Target, a bacterial plasmid maintenance system killer protein: MSAPPFELLFTTEAEKVIVDLRSQQQFASKFKKVRKALRLLEQEGPRHPGSHSHDDKSVPGPEGATLWESYVENRTPSAWRIWWIYGPGEGQLTIVTIGPHP

Starting binder, a nanobody (VHH): DVQLVESGGGLVQPGGSLRLSCAASGRTFSHYVMGWFRQAPGKEREFVVAIDSSGSTKDAVSLEGRFTISRDNAKNTVYLQINSLRPEDTAVYYCASDSLGLLGVFEDDSDDYYWGQGTLVTVSS

Backbone model:
Amino acid sequence: MSAPPFELLFTTEAEKVIVDLRSQQQFASKFKKVRKALRLLEQEGPRHPGSHSHDDKSVPGPEGATLWESYVENRTPSAWRIWWIYGPGEGQLTIVTIGPHP
Amino acid sequence: DVQLVESGGGLVQPGGSLRLSCAASGRTFSHYVMGWFRQAPGKEREFVVAIDSSGSTKDAVSLEGRFTISRDNAKNTVYLQINSLRPEDTAVYYCASDSLGLLGVFEDDSDDYYWGQGTLVTVSS
């Protein structure tokens, strides 16, 4: 199991979400929280308590990989999360999407 | 432990050229966005130019293409070539990097980038 720091990779969907958040003033605060949460995953890893990472057993990830969920902000029903998977390479996390919990 | 160290600053005459370097250590930055910001006396720090992992670049439009970035991933180093120097280019130049690796979001001055200590460029006749 790889240790931090991790290399973050982004799907096209995740990249679009991040770029859109940056471009819209109404989401400036959310963009900062997302960036901070991503930095925490990178530098401290997904097991750091502040990320509140856990697997999402209800939805399989891409190609059947275990989908993980980490919080962007305080844990509320509507709190934004980062959904990600380990890999594809050693020491990598692939960010699948980012957004509010459905 | 990640560090960015700028070098190459100094005193140059108007119309001259200068090449700055930024050496990164502590990890490989090949997938990161790397770039340059500058801060003139009494002004806010501003974006200059950046390069992503694919070699794509973005520069501040007001700089009229006088600033060119390149990177050498084998040396974990980025370079800033500054041509046709003007007195208004006098500033402390900072190397910065973002693990997001997304060129489209790098223009913001952000506390969560990796930052170097800066190198002073003075343009004076």
């Amino acid at each position: 199991m790889s240790a931090p720091p991790f290399e973050l990779l982004f799907t096209t969907e995740a990249e679009k979400v991040i770029v859109d958040l940056r471009s819209q003033q109404q989401f400036a605060s959310k963009f900062k929280k997302v960036r901070k949460a991503l930095r925490l995953l990178e530098q401290e890893g997904p097991r750091h308590p502040g990320s509140h990472s856990h697997d999402d057993k209800s939805v399989p990830g891409p190609e059947g990989a275990t989908l993980w969920e980490s919080y962007v902000e305080n844990r509320t029903p509507s709190a934004w999360r980062i959904w990600w998977i380990y890999g594809p390479g050693e020491g990598q996390l692939t960010i699948v999407t980012i957004g509010p919990h459905p | 432990d990640v560090q960015l160290v700028e070098s190459g600053g100094g005193l140059v005459q108007p119309g001259g050229s200068l090449r700055l370097s930024c050496a990164a250590s502590g990890r490989t930055f090949s997938h990161y966005v790397m770039g340059w910001f500058r801060q003139a006396p009494g002004k806010e720090r501003e974006f200059v130019v950046a390069i992503d992992s694919s070699g794509s670049t973005k520069d501040a439009v007001s700089l009229e293409g006088r600033f060119t970035i390149s990177r050498d991933n084998a040396k974990n180093t980025v370079y800033l070539q500054i041509n046709s120097l003007r007195p208004e280019d006098t500033a402390v130049y900072y190397c910065a990097s973002d693990s997001l690796g997304l060129l489209g979001v790098f223009e913001d001055d952000s506390d969560d980038y990796y930052w170097g200590q800066g190198t002073l460029v003075t343009v004076s006749s």

The site lay on a helical face of the target and the strands beside it. It combined nonpolar target residues, including F10, I18, V19, F31 and L38, with the basic R22, R35 and R39 and the acidic E7, E15 and E42. The starting nanobody engaged it mainly through its third binding loop, CDR3, with a smaller contribution from CDR1. Residues were numbered sequentially along each chain, not by an antibody convention.

All structures were predicted, and the effect of each substitution was judged from the computed interface, without measurement. Each design was compared with the baseline, the best sequence up to that point, initially the starting nanobody.

The first design combined R27Y in CDR1 with D112E and Y113D in CDR3. Binder R27 had rested on target P5 and formed a salt bridge with E42. Binder D112 had paired with target R35 and made a backbone hydrogen bond to R39, while Y113 only grazed these arginines. The calculation disfavored the combination and could not place the nanobody reliably. Losing the bridge to E42 or lengthening the acid at 112 may have contributed, but the effects could not be separated.

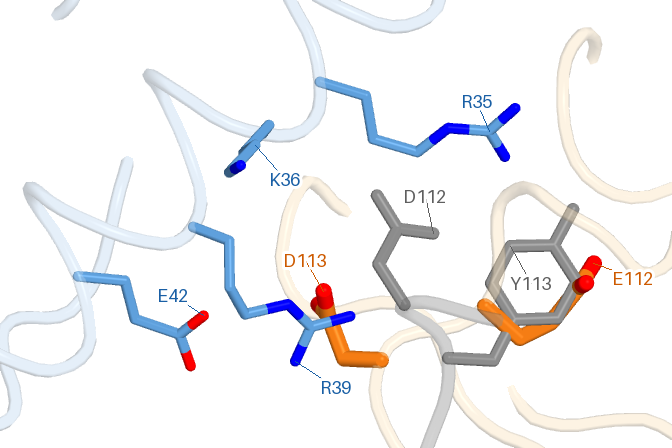
D112E and Y113D laid onto the baseline pose near target R35, K36, R39 and E42, with old side chains in gray, new ones in orange and target residues in blue. Each close-up shows one of several predicted models, with close polar atoms joined by dashes; only those that persist from model to model count as bonds in the text.

The second design carried S99K, at a CDR3 serine that lay against target E42 and hydrogen-bonded to it. This substitution was disfavored, and no dependable binding mode emerged. Although lysine could in principle pair with E42, it is much longer than serine and would probably also bring positive charge close to target R39.

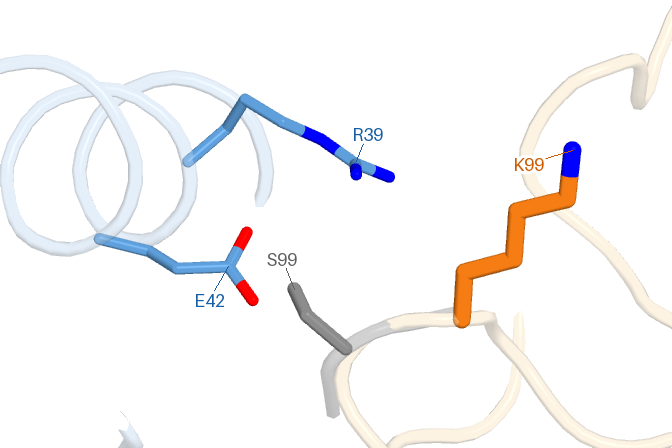
S99K with target R39 and E42.

G104Q added a side chain to a CDR3 glycine that had only brushed target R22. The calculation was essentially indifferent to it. The glutamine settled against target V19, which suggested that there was room here but little to gain from this contact. The baseline kept its glycine.

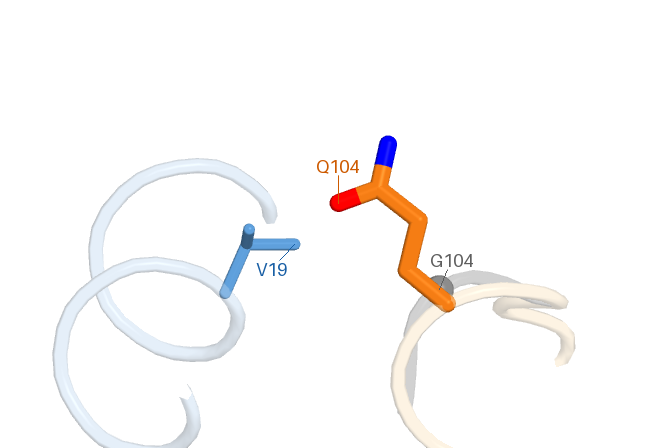
G104Q beside target V19.

The next design introduced phenylalanine through H31F and Y32F in CDR1 and Y113F in CDR3. Binder H31 had lain against target E7, whereas Y32 was marginally in contact with E42, and Y113 with R35 and R39. The result was about level with the baseline, which was retained. Binder F31 still met target E7, F32 had no persistent partner, and F113 remained at the fringe of the arginines. The tyrosine hydroxyls therefore appeared dispensable in this setting.

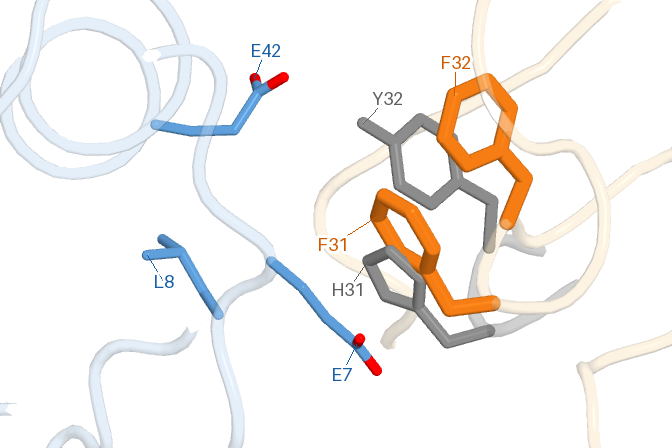
H31F and Y32F with target E7, L8 and E42.

Y114I replaced a CDR3 tyrosine that hydrogen-bonded to target Q43. The calculation favored this design, and it became the baseline. The isoleucine made no lasting contact with the target, but binder L100 gained contact with target L8 and R39 while leaving R35. The benefit may thus have been indirect, with the smaller residue letting the loop seat L100 differently. The hydrogen bond to Q43 was evidently not required.

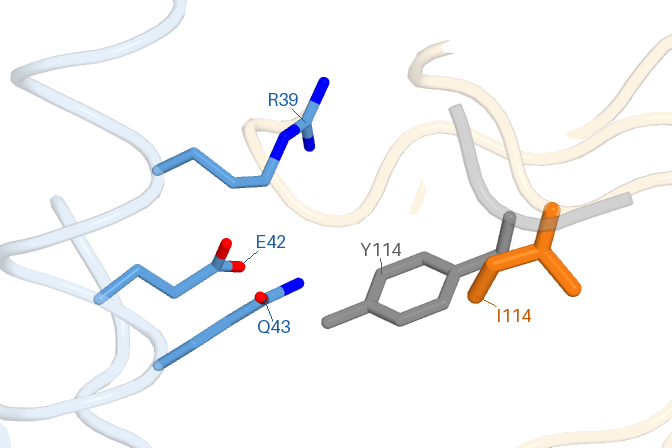
Y114I with target R39, E42 and Q43.

On this background, D112N exchanged the aspartate that paired with target R35 for its neutral amide. It was strongly disfavored. The asparagine lay against target R39, and the salt bridge was gone. Because the two side chains are almost the same size, the loss pointed to a need for negative charge beside these arginines.

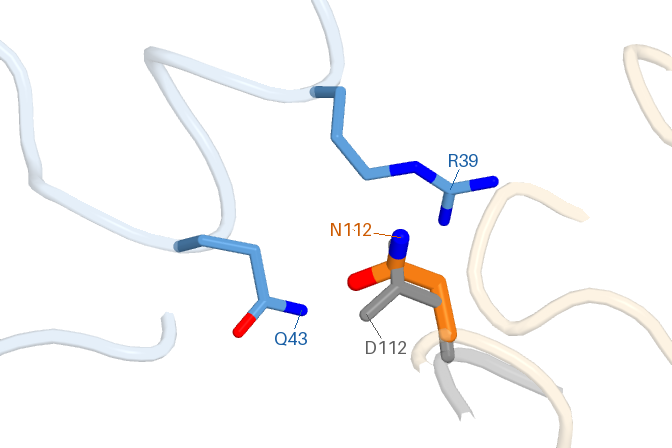
D112N near target R39 and Q43, with the baseline binder laid onto the new pose.

Another design combined L100A, V105I and E107L in CDR3. Binder L100 had contacted target L8, L38, R39 and E42; V105 had sat among I18, V19, R22 and F31; and E107 had formed a salt bridge with R22. The calculation disfavored the set, and the nanobody shifted on the target. Binder A100 reached only target L8 and E42, I105 moved to F10, E15 and I18, and L107 touched R22 without a charge to pair with it. Binder F106 took up contact with target I18 and F31, while L102 lost E15. Reduced bulk at 100 and the missing salt bridge were both plausible causes, though neither was isolated.

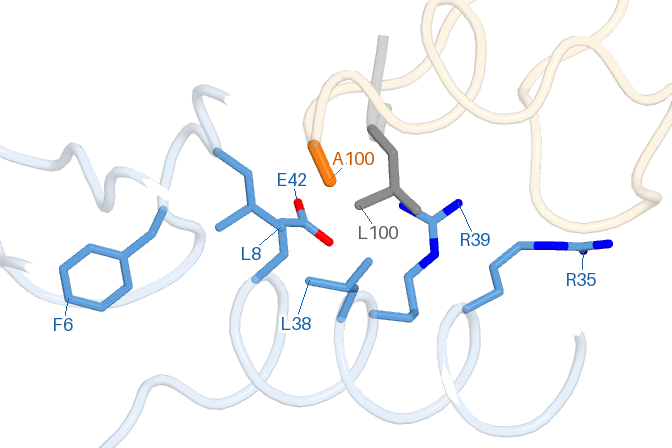
L100A with target F6, L8, R35, L38, R39 and E42.

R27H, L102T and E107R were then tested together. In the baseline, binder R27 only skimmed target P5, L102 lay on F10, E15 and I18, and E107 paired with R22. This design was heavily disfavored and yielded no trustworthy placement. Threonine offered less nonpolar surface to target F10 and I18, and arginine at 107 set like charges against each other at R22. Either could have accounted for the result, and a role for R27H was not excluded.

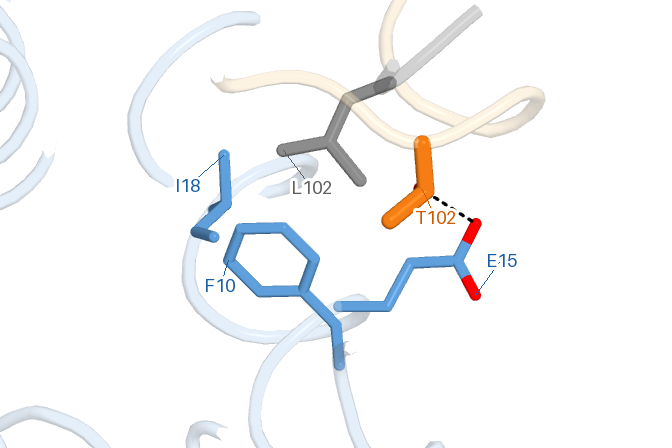
L102T with target F10, E15 and I18.

The following design carried H31Q, L100D and E107S. These removed the histidine next to target E7, the leucine against L8, L38, R39 and E42, and the glutamate paired with R22. The calculation strongly disfavored it, leaving the position of the nanobody uncertain. The design had both given up a salt bridge and put a charge into a partly nonpolar contact, so it did not by itself identify the cause.

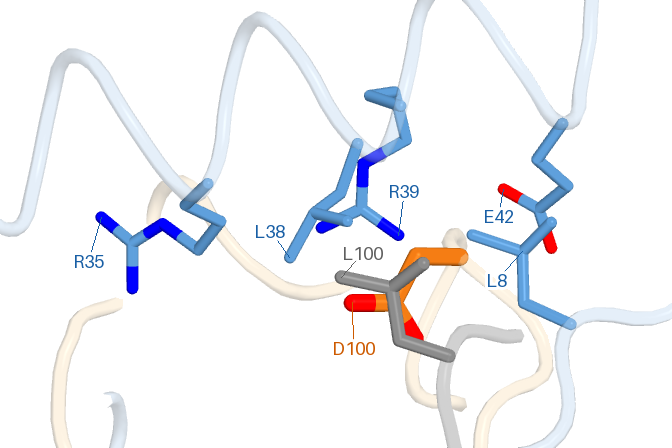
L100D from the combined design, laid onto the baseline pose with target L8, R35, L38, R39 and E42.

L100D was next made alone, replacing the same leucine against target L8, L38, R39 and E42. It too was strongly disfavored, again without a reliable pose, so this substitution was sufficient for a loss like that of the preceding design. Despite the nearby target arginines, an aspartate was probably costly to bury beside L8 and L38, and it may also have been repelled by E42.

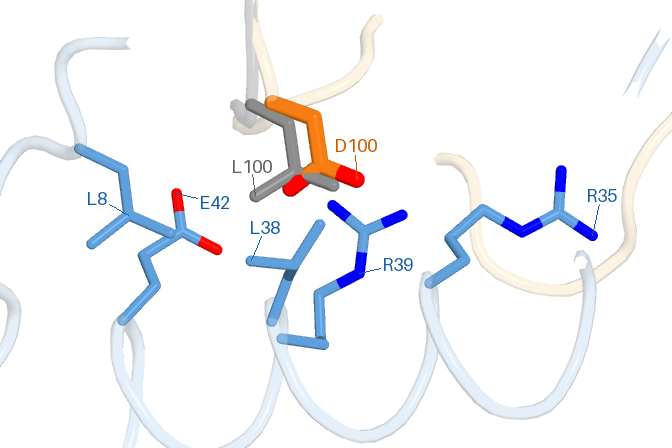
L100D alone, laid onto the baseline pose with target L8, R35, L38, R39 and E42.

S99Y placed an aromatic ring at the serine that hydrogen-bonded to target E42. The calculation disfavored it. The tyrosine preserved that bond and lay against target R35, L38, R39 and E42, but the pose moved. Binder L100 traded target L8 and R39 for R35, D98 switched its salt bridge from R39 to R35, and D112 gained one with K32. The ring appeared to compete for the surface used by L100. Together with S99K, this suggested that position 99 suited a small residue.

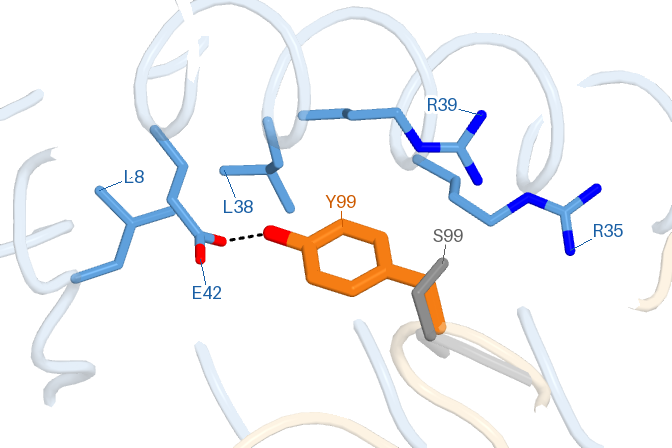
S99Y with target L8, R35, L38, R39 and E42, the baseline binder being laid onto the new pose.

L100F enlarged the leucine that contacted target L8, L38, R39 and E42. This substitution was favored and joined Y114I in the baseline. The phenylalanine kept those partners and also reached target F10, while binder D98 gained a salt bridge with R35. The ring probably filled the space between the target's strand and helix more completely, without the cost of burying a polar group.

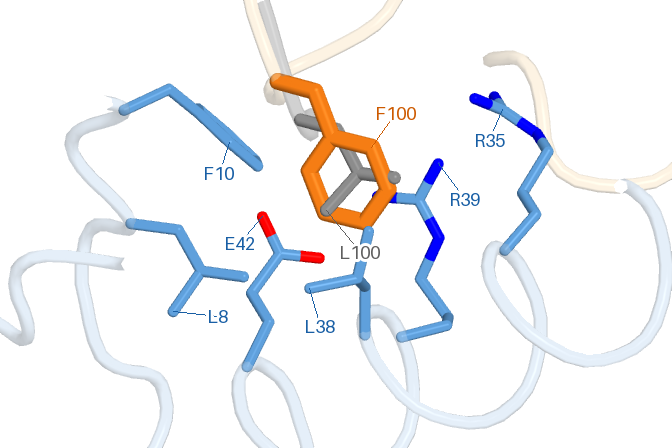
L100F with target L8, F10, R35, L38, R39 and E42.

L102F made the same exchange at the leucine lying on target F10, E15 and I18. Here the calculation came out strongly against it. The ring contacted the same target residues, and binder F100 lost its contact with E42. These small differences did not explain the size of the loss, although the ring may have been too bulky for a space that leucine already filled.

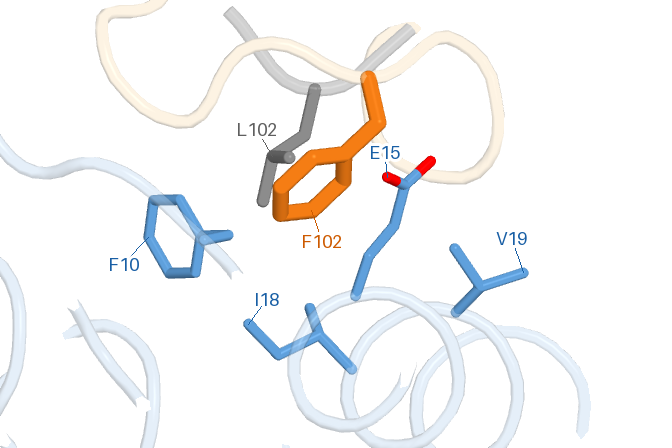
L102F with target F10, E15, I18 and V19.

F100Q put a neutral, polar side chain in place of the ring that met target L8, F10, L38, R39 and E42. The design was strongly disfavored. The glutamine retained only target E42, and the nanobody moved. Binder D98 lost its bridge to target R35, and S99 its hydrogen bonds to R39 and E42. New contacts, from binder L102 to target R39 and from V105 to F10 and R22, did not compensate. Position 100 thus appeared to anchor the loop through nonpolar packing, since even an uncharged polar residue was poorly tolerated.

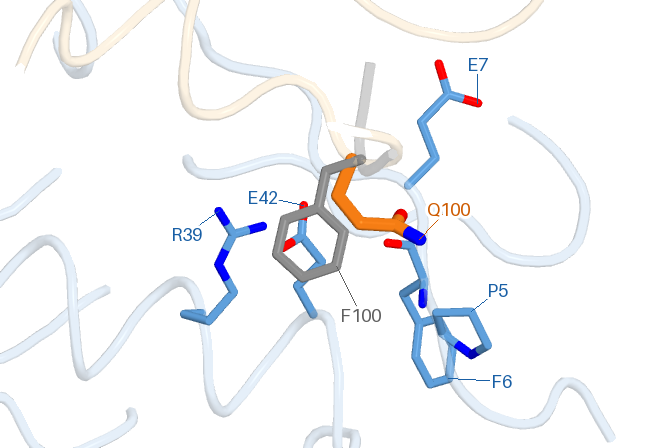
F100Q with target P5, F6, E7, R39 and E42, the baseline binder being laid onto the new pose.

A further design combined H31R in CDR1 with E107D and D109P in CDR3. Binder H31 had rested on target E7, E107 had lain against R22 and formed a salt bridge with it, and D109 had no consistent partner. The calculation favored the combination, and all three substitutions entered the baseline. Binder R31 added a salt bridge to its contact with target E7. The shorter D107 still paired with target R22, although binder D108 no longer did, and P109 made no steady contact. The new charge pair and a loop stiffened by proline were both reasonable explanations, but no substitution could be credited individually.

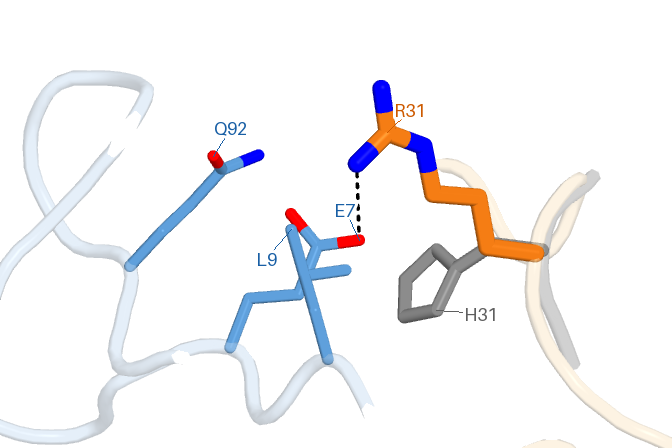
H31R with target E7, L9 and Q92.

F100V, G104D and D107E were then applied together. Binder F100 had spanned target L8, F10, R35, L38, R39 and E42; G104 had been just within reach of V19; and D107 had paired with R22. This set was strongly disfavored by the calculation. The valine touched only target L38, D104 lay against the nonpolar V19, and E107 had no stable partner, with binder D108 resuming the bridge to R22. Binder D98 and S99 lost their bonds to target R39 and Y113 left R35, although S99 gained packing against E42. The smaller residue at 100 was a likely contributor, in line with the other variants there, but the accompanying substitutions may have added to the loss.

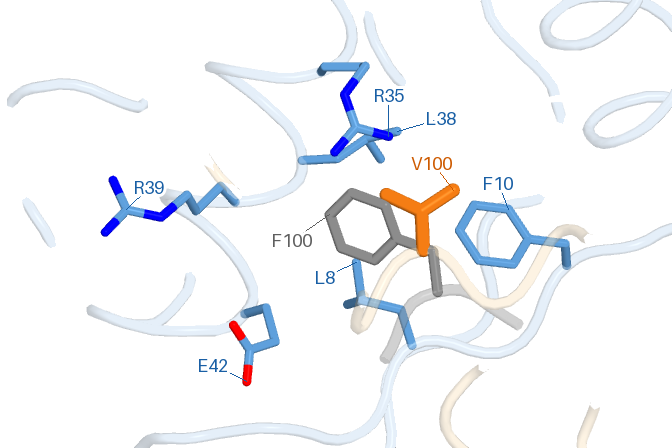
F100V with target L8, F10, R35, L38, R39 and E42.

The best design overall carried H31R, L100F, E107D, D109P and Y114I. The calculation favored it by a wide margin over the starting nanobody, and its interface was predicted with confidence.

Its sequence was: DVQLVESGGGLVQPGGSLRLSCAASGRTFSRYVMGWFRQAPGKEREFVVAIDSSGSTKDAVSLEGRFTISRDNAKNTVYLQINSLRPEDTAVYYCASDSFGLLGVFDDPSDDYIWGQGTLVTVSS

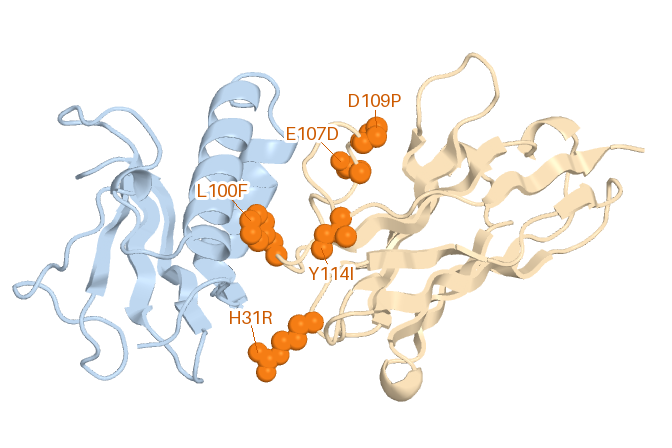
The final complex, with the target in pale blue, the binder in pale orange and the side chains that differ from the start as orange spheres.

Taken together, the predictions favored a CDR3 with a closely fitted nonpolar core. Binder position 100 was best served by phenylalanine, which covered target L8, F10 and L38 and met R35, R39 and E42. Leucine was preferred to phenylalanine at 102, against target F10, E15 and I18. Binder V105 occupied the patch formed by target I18, V19, R22 and F31, although it was never varied alone. At 99, a small serine that hydrogen-bonded to target R39 and E42 was preferred to longer or bulkier residues.

Around this core, the predictions favored complementary charges. Binder D98 and D112 paired with target R35 and R39, D107 with R22, D108 and D111 with K32, and R31 with E7. Of these, only the charge at 112 was tested in isolation. Binder S110 and Y113 added contacts to target K32 and R35, and position 114 did better as isoleucine than as tyrosine without needing a direct contact. The changes to avoid, according to the predictions, were polar or charged residues at 100, added bulk at 99 or 102, and neutralization of D112. Shrinking residue 100 and removing the acid at 107 also appeared unfavorable, though only on the evidence of combined substitutions.